# An antibody Fv against Enterococcus faecalis hemolysin

The surface this antibody covers on hemolysin from Enterococcus faecalis takes in a short helix, neighbouring strands and several loops, with acidic side chains scattered among aromatic ones. All structures and binding effects here come from computation, not measurement.

Target sequence: SNADEVENLYTQVADNEYLVQGRMLIDEFNEVFETDLHMSDVDTMAGYLITALGTIPDEGEKPSFEVGNIKLTAEEMEGTRLLVLRVHFYDEE

Starting design: VH: EVQLQQSGAELVKPGASVKLSCTASGFTITSVYVHWVKQRPEKGLEWIGRINPSNGDTKYDPKFQDKATITADTSSNTAYLQLSSLTSEDTAVYYCAGFRGLNREYWGQGTTLTVSS VL: DIQMTQSPASLSASVGETVTITCRASGNILNRLAWYQQKQGKSPQLLVYNAKWLADGVPSRFSGSGSGTQYSLKINSLQPEDFGSYYCQHRGLSTRTFGGGTKLEIK

The predicted pose of the binder on its target:
């Protein structure tokens, strides 16, 4: 089975809150969370957030970007590489 | 107020096709993925497939690949399930469900389809 | 393809009892499992997602547990409104697969 590939991509840490690997493809994110994120010339969730922020965060800075009902936070950097995003889904109002 | 309203019961002959509808009220159909689920008498739930109404992308369980076609019309806020070459095995209640993330879902009331000569 | 085996197929219990329903997956599903309740004549309702997280409004007497290939739904102190059918569902990357269901009847 391909279960090991999915295991390495995300983990739920609280209600509506997930840690997502930066290497997770945007298409994979959309399949798992049933969302509709897209960005031209960007394939990964790390690329999505870095492009949306417009800068590469320093380690420990943890800036956020909101899109629709989703908050994406640069949770873990290794040098200039975004390893882990924190993802929070807000309730519809 | 927020609802998925499904079309009424259908009685159809074997060999025909049918198109069931699922209309969103109180929200825009493009804000959810729409899934279809089959439940035959004395059988459990079976996942048929789903569509992302924003771009038309579909996924199906392999056993429904040649039976079902899922579409959406954003202008009418409606998703559809078309079933072809109907047989008695297609007699069932069909549910649509709208999913937003992993824990938010809206279920339609179900449509009973009876295939009888 | 992941197959889901749910047991028991039916269960009789009294109000106030504690029951456990299990699902076994044919391969590791990494906690990507939901539990649904379906009352007679009604649409299914989500109880648990990602194996152990309760959906909004679900009473705390429901709990999900398990990992790998073995998962359980536990209902403590059954109430009259808990009788009905229960289904597990694997939420795979491409497809979803329901277990065969458990009919919980009042004794």
């Amino acid at each position: 089975s391909n279960a090991d590939e999915v295991e390495n991509l995300y983990t739920q840490v609280a209600d509506n809150e997930y840690l997502v690997q930066g290497r997770m493809l945007i298409d994979e994110f959309n399949e798992v969370f049933e969302t509709d994120l897209h960005m031209s010339d960007v394939d990964t969730m790390a690329g999505y957030l870095i492009t949306a922020l417009g800068t590469i965060p320093d380690e420990g800075e943890k800036p956020s970007f909101e899109v629709g009902n989703i908050k994406l936070t640069a949770e873990e950097m290794e040098g200039t590489r975004l390893l882990v995003l924190r993802v929070h889904f807000y309730d519809e109002e | 107020e927020v609802q998925l309203q499904q079309s009424g019961a259908e009685l159809v002959k074997p060999g025909a096709s049918v198109k069931l509808s699922c209309t969103a009220s109180g929200f825009t159909i493009t804000s959810v993925y729409v899934h279809w689920v089959k439940q035959r008498p004395e059988k459990g739930l079976e996942w048929i497939g789903r569509i992302n109404p924003s771009n038309g992308d579909t996924k199906y369980d392999p056993k429904f690949q040649d039976k079902a076609t899922i579409t959406a019309d954003t202008s009418s806020n409606t998703a559809y399930l078309q079933l072809s070459s109907l047989t008695s095995e297609d007699t069932a209640v069909y549910y649509c469900a709208g999913f937003r993330g992993l824990n938010r879902e809206y279920w339609g009331q179900g449509t009973t389809l009876t295939v009888s000569s | 393809d992941i197959q889901m085996t749910q047991s028991p197929a039916s269960l009789s219990a009294s109000v106030g009892e504690t029951v456990t329903i299990t699902c076994r997956a044919s391969g590791n599903i990494l906690n990507r499992l939901a539990w649904y309740q379906q009352k007679q004549g009604k649409s299914p309702q989500l109880l648990v997602y990602n194996a152990k997280w309760l959906a909004d409004g679900v009473p705390s007497r429901f709990s999900g547990s398990g990992s790998g290939t073995q998962y359980s739904l536990k209902i403590n102190s059954l109430q009259p409104e808990d009788f009905g059918s229960y289904y597990c569902q694997h939420r795979g990357l491409s497809t979803r697969t329901f277990g065969g269901g458990t009919k919980l009847e009042i004794k």

Antibody residues are marked VH or VL, and unmarked ones belong to the target. Numbering runs sequentially along each chain. Each design is compared with its parent, the best design up to that point.

## The rim and centre of the interface

Is a design with VH N103E, VL N50A and VL L93V worth pursuing?

Result: No, it is predicted to bind far worse. In the parent, VH N103 hydrogen-bonds to N16, VL N50 hydrogen-bonds to Q12, and VL L93 grazes V6 and the helix. The mutant has no reliable pose, and no single mutation can be blamed.

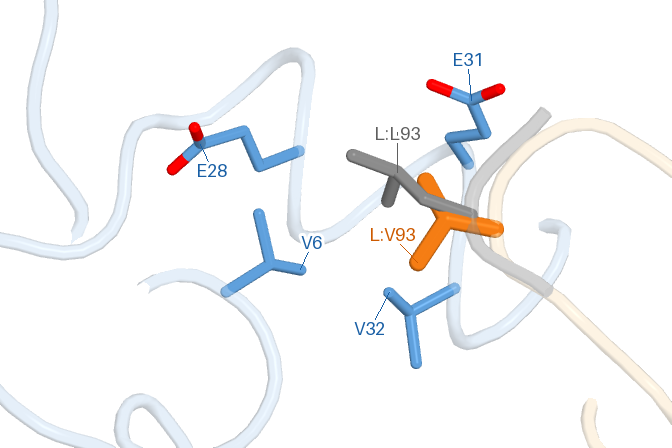
VL L93V near V6, E28, E31 and V32, with the old side chain gray, the new one orange and target residues blue. Dashes in these pictures mark polar contacts in a single prediction; the text follows the consensus of the predictions, so the two can differ.

On a budget reserved for better binders, does VH F99L qualify?

Result: It qualifies; predicted binding goes up. The phenylalanine only brushes E34, whereas leucine packs against it, and VL N50 gains a hydrogen bond to Y18. The smaller, branched side chain probably fits more easily. This design becomes the parent.

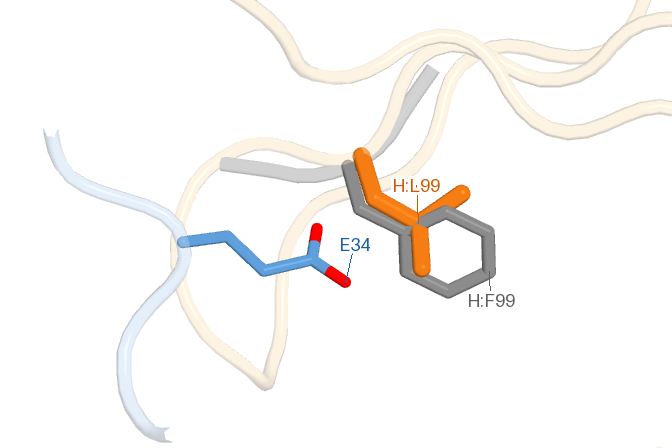
VH F99L beside E34.

## Around the target's helix

Are VH Y33W, VH G101N and VH L102S together harmful or helpful?

Result: Very harmful, the prediction suggests. The parent's VH Y33 packs on E34 and bonds to the T35 backbone, VH G101 skims F33 and E34, and VH L102 rests on Y18 and F33. Serine may be too small to replace that leucine, but the mutant's uncertain placement leaves the cause open.

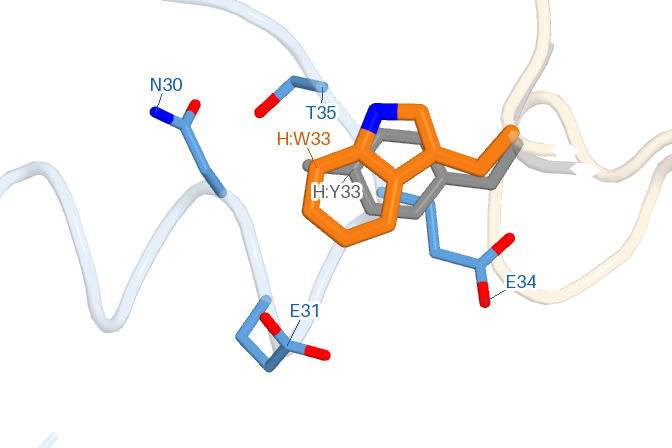
VH Y33W laid onto the parent's pose, with N30, E31, E34 and T35.

Where does VL L93E land relative to the parent?

Result: Far below it in predicted binding. The leucine packs on V6, and with glutamate the antibody finds no dependable pose. A likely reason is that an acid replaces a hydrophobic contact close to the negative E28 and E31.

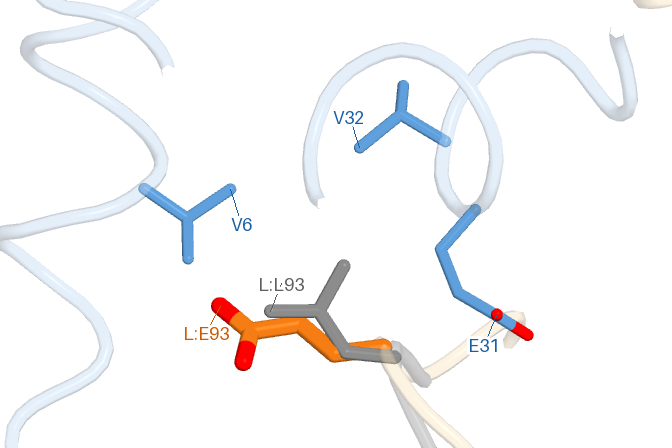
VL L93E laid onto the parent's pose, with V6, E31 and V32.

How does a design with VH Y33E, VH R50G and VL Y49K fare?

Result: It fares far worse in the model. The mutations remove VH Y33 from E34 and T35, the VH R50 salt bridge partner from E31, and the VL Y49 hydroxyl from Q12 and D15. No convincing complex emerges. Adding an acid and removing a base near this acidic patch plausibly contributes.

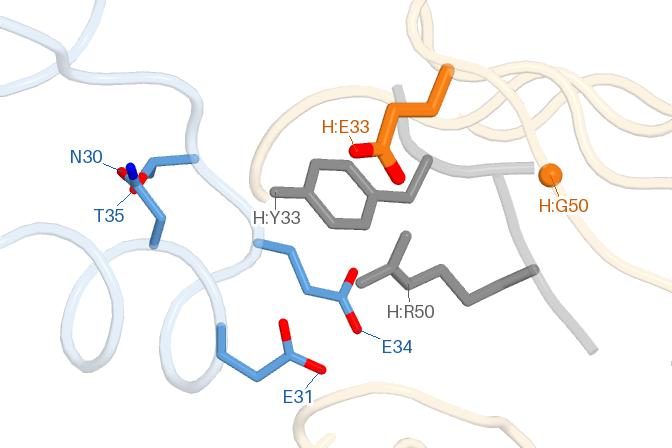
VH Y33E and VH R50G near N30, E31, E34 and T35.

## The CDR-H3 and CDR-L3 loops

Is VH G101R an improvement over the parent?

Result: Yes, a predicted improvement. Where glycine just skims F33 and E34, arginine reaches out to pack on F89 and hydrogen-bond to the Y90 backbone. That reach seems to outweigh the loss of the VH R104 salt bridge with D91. The mutation is carried forward.

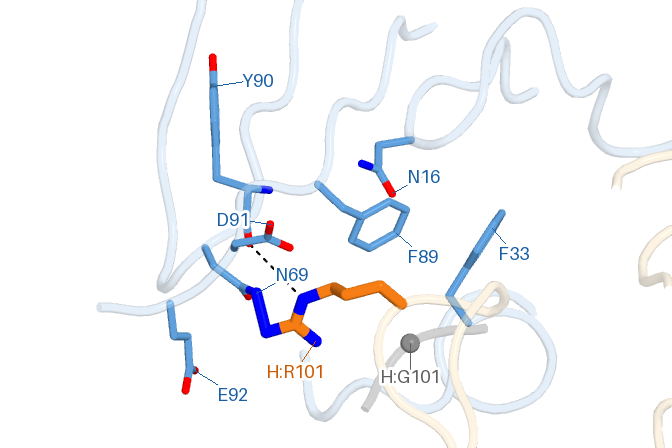
VH G101R with F33, F89, Y90, D91 and E92.

Is VL L93K worth pursuing?

Result: No, it is expected to bind worse. The leucine lightly touches E28, E31 and V32. Lysine packs on E28 and forms a salt bridge with it, but VH K59 loses its packing and salt bridge with E31. Together with the glutamate design, this suggests that leucine suits the position better than a charge of either sign.

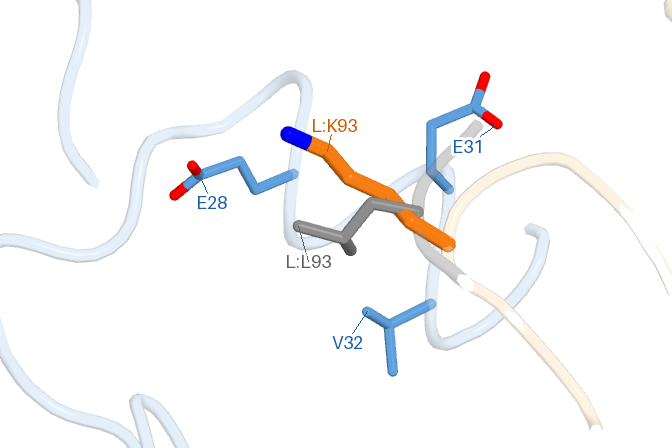
VL L93K beside E28, E31 and V32.

If only gains in binding count, does VH L102V make the cut?

Result: It doesn't; predicted binding is about flat, so the parent stays. Leucine packs on F33, while the shorter valine merely grazes Y18, and VH R101 loses its bond to the Y90 backbone. The contacts do not explain why these losses cost so little.

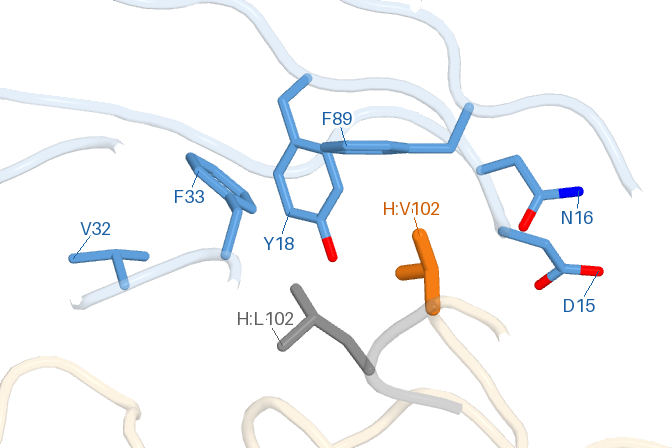
VH L102V with Y18, V32, F33 and F89.

Is the combination of VH H35S, VH R100K and VL L93N harmful or helpful?

Result: Strongly harmful, according to the model. In the parent, VH H35 packs on and hydrogen-bonds to E34, VH R100 pairs with E92, and VL L93 brushes the helix. The shorter replacements at the VH sites may fail to reach their partners, but with no trustworthy pose, the mutations cannot be judged separately.

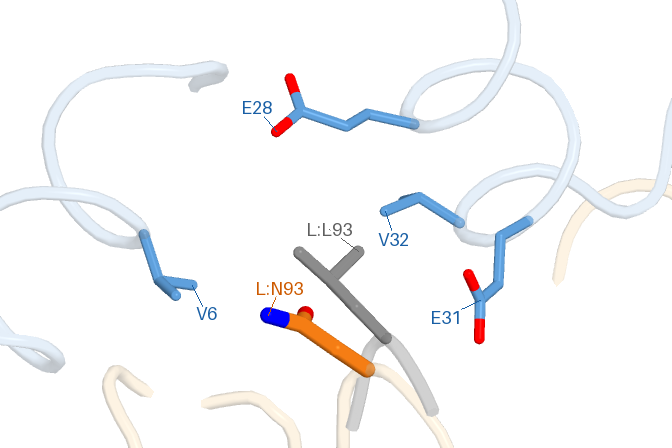
VL L93N near V6, E28, E31 and V32.

Where does VH L102Q land against the parent?

Result: Above it, by prediction. Glutamine keeps the leucine's packing on F33, extends it to Y18 and V32, and hydrogen-bonds to Y10, Y18 and the V32 backbone. The loop's own backbone gains bonds to F33 and E34, although VH H35 loses its bond to E34. An amide tip seems well matched to a site lined with tyrosine hydroxyls. This is the new parent.

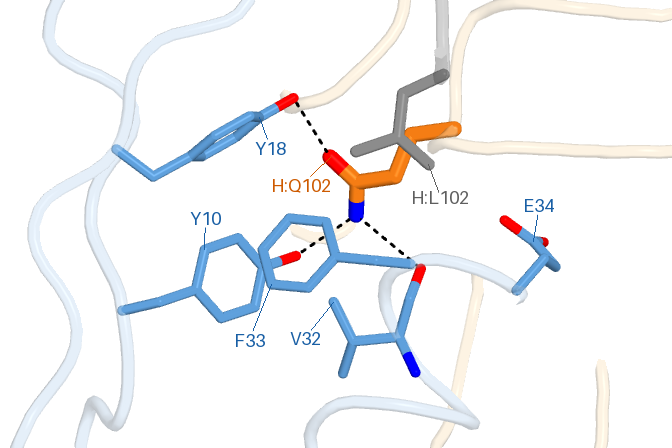
VH L102Q among Y10, Y18, V32, F33 and E34.

## CDR-H1 and CDR-H2 at the helix

How does a design with VH Y33W, VH E105Q and VL S94V fare?

Result: It fares better in the prediction, and all three are kept. Tryptophan trades the tyrosine's hydrogen bonds to the N30 and T35 backbones for broader packing across N30, E31 and E34. The other two positions make no lasting target contact, though removing an acid may help against this negative surface. The credit cannot be divided, but the tryptophan, also present in an earlier poor combination, appears tolerated here.

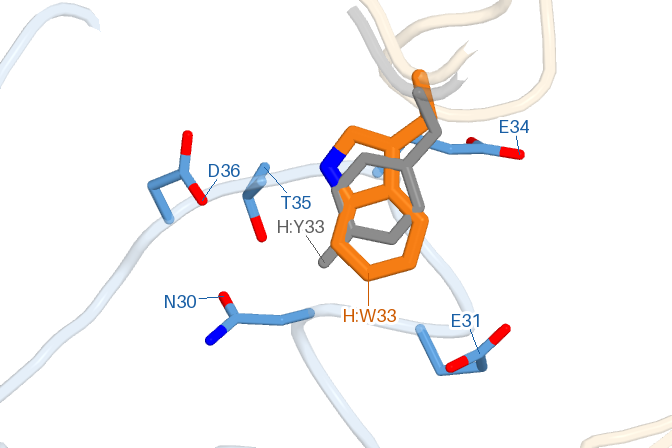
VH Y33W with N30, E31, E34, T35 and D36.

Is VH K59Y an improvement?

Result: No, it is computed to be on par, and lysine stays. Both side chains pack on E31, with tyrosine offering a hydrogen bond in place of the salt bridge. VH R50 shifts its own salt bridge from E31 to E34, and VH L99 loses its packing on E34. Gains and losses seem to cancel.

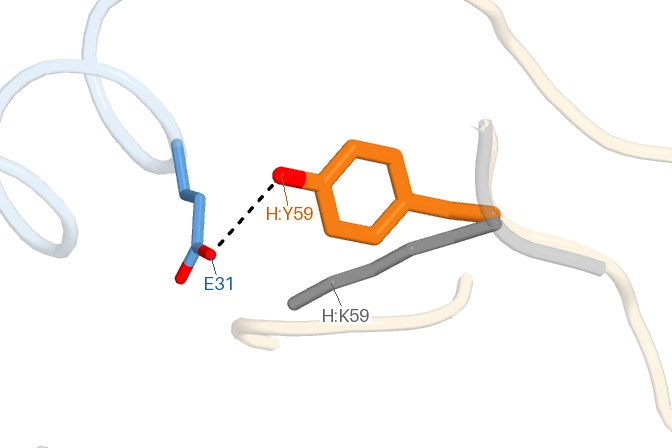
VH K59Y beside E31.

## The target's strands and loops

Is VH R101G worth pursuing?

Result: No, modelled binding is worse. Glycine keeps the backbone hydrogen bond with F33 but gives up the arginine's contacts with F89 and Y90. The VH R104 salt bridge with D91, present again in the parent, is also lost. This reversal supports the value of the arginine side chain.

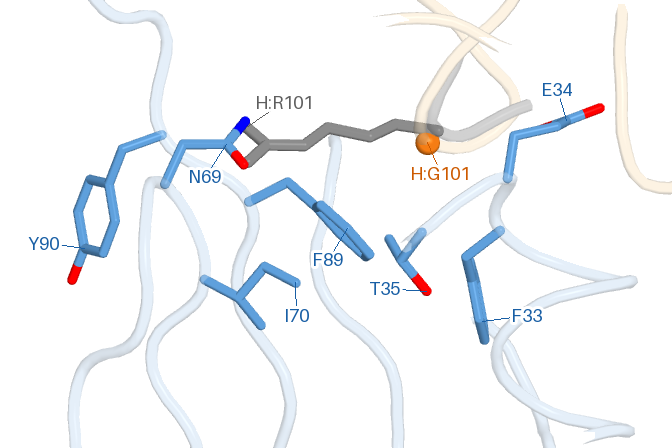
VH R101G with F33, E34, F89 and Y90.

With room only for stronger binders, does the trio VH N52K, VH Q102L and VL N28L qualify?

Result: It doesn't; predicted binding goes down. VH K52 turns a hydrogen bond with D36 into a salt bridge, and VL L28 grazes V6 instead of A3. VH L102 still packs on Y18, V32 and F33 but cannot bond to the tyrosines, and VL R32 loses its bonds to N8 and Y10. Given the earlier single mutation, losing the glutamine is a plausible cause, though it is not isolated here.

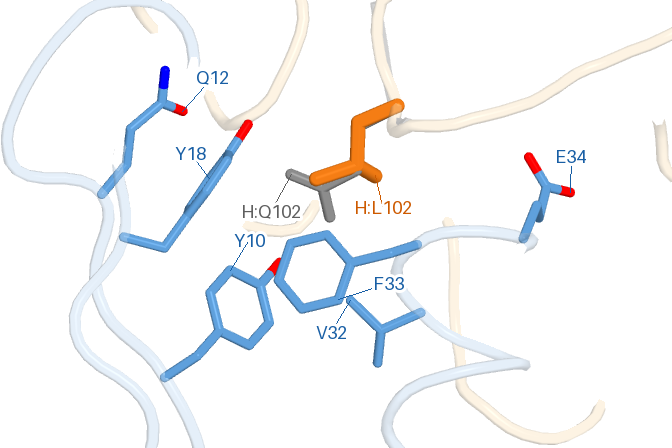
VH Q102L among Y10, Y18, V32 and F33.

Are VH T30N, VH N103K and VL T95V together harmful or helpful?

Result: Helpful, the model indicates, and they enter the parent. VH K103 keeps the asparagine's hydrogen bond to N16 and adds a salt bridge with D15. VH N30 now just touches D36, while VL V95, like the threonine, has no steady contact. VH R100 and VH R101 gain packing on E92, and VH R104 loses D91. The lysine is an appealing explanation, but it is not tested alone.

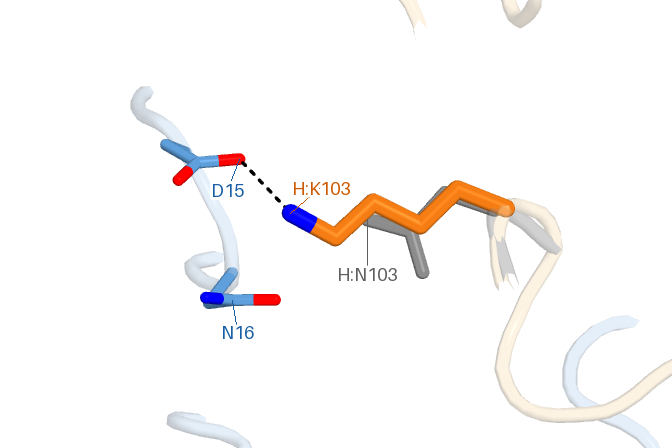
VH N103K beside D15 and N16.

Where does a design with VH R50L, VL R32E and VL N50D land?

Result: Far below the parent in the prediction. In the parent, VH R50 pairs with E31, VL R32 bonds to N8 and packs on Y10, and VL N50 bonds to Y10 and Q12. The mutant cannot be placed with confidence. Losing arginines while adding acids probably suits this negative surface poorly.

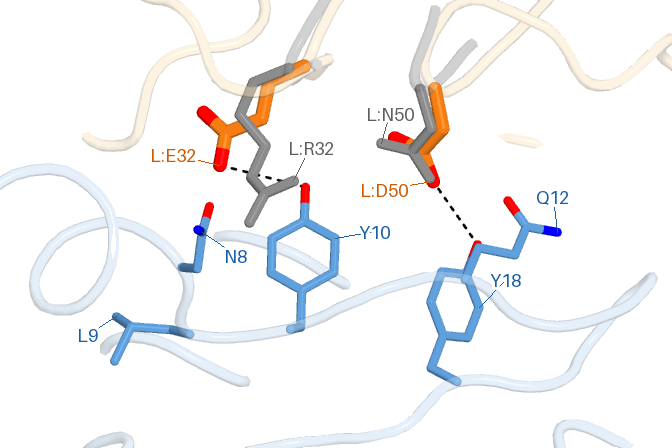
VL N50D and VL R32E near N8, Y10, Q12 and Y18.

## What this target wants

The best design overall carries VH T30N, Y33W, F99L, G101R, L102Q, N103K and E105Q, plus VL S94V and T95V. It has a confidently modelled interface and is predicted to bind far better than the starting design.

Final design: VH: EVQLQQSGAELVKPGASVKLSCTASGFTINSVWVHWVKQRPEKGLEWIGRINPSNGDTKYDPKFQDKATITADTSSNTAYLQLSSLTSEDTAVYYCAGLRRQKRQYWGQGTTLTVSS VL: DIQMTQSPASLSASVGETVTITCRASGNILNRLAWYQQKQGKSPQLLVYNAKWLADGVPSRFSGSGSGTQYSLKINSLQPEDFGSYYCQHRGLVVRTFGGGTKLEIK

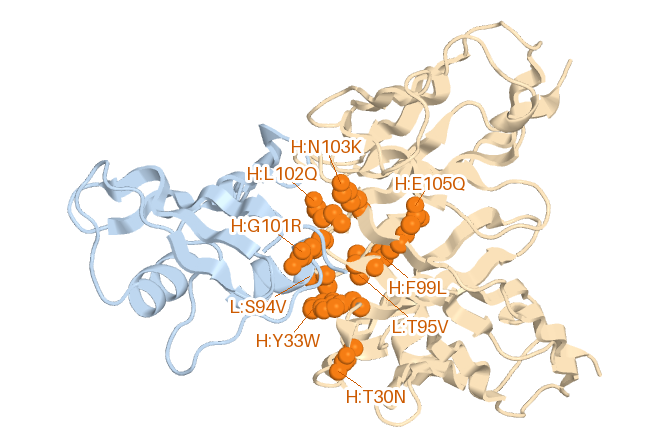
The final complex, with the target pale blue, the binder pale orange and the mutated side chains as orange spheres.

The predictions favor an interface centred on CDR-H3. Single mutations support leucine at VH 99 against E34, a long arginine at VH 101 reaching F89 and Y90, and glutamine at VH 102, which both packs and hydrogen-bonds among Y10, Y18, V32 and F33.

With less direct evidence, they favor positive charges facing the target's acids: VH R50 and VL R96 at E31 and E34, VH K103 at D15, and VH R100 and VH R104 at E92. VH 59 accepts lysine or tyrosine. Aromatic VH W33 covers the helix, while VL R32, Y49, N50 and W53 hold the stretch from N8 to A14.

The predictions argue against charging VL L93, shrinking VH R101 to glycine, or adding acids at the interface, which accompanies a large drop every time. A new salt bridge is not enough by itself, especially when neighbouring contacts are lost.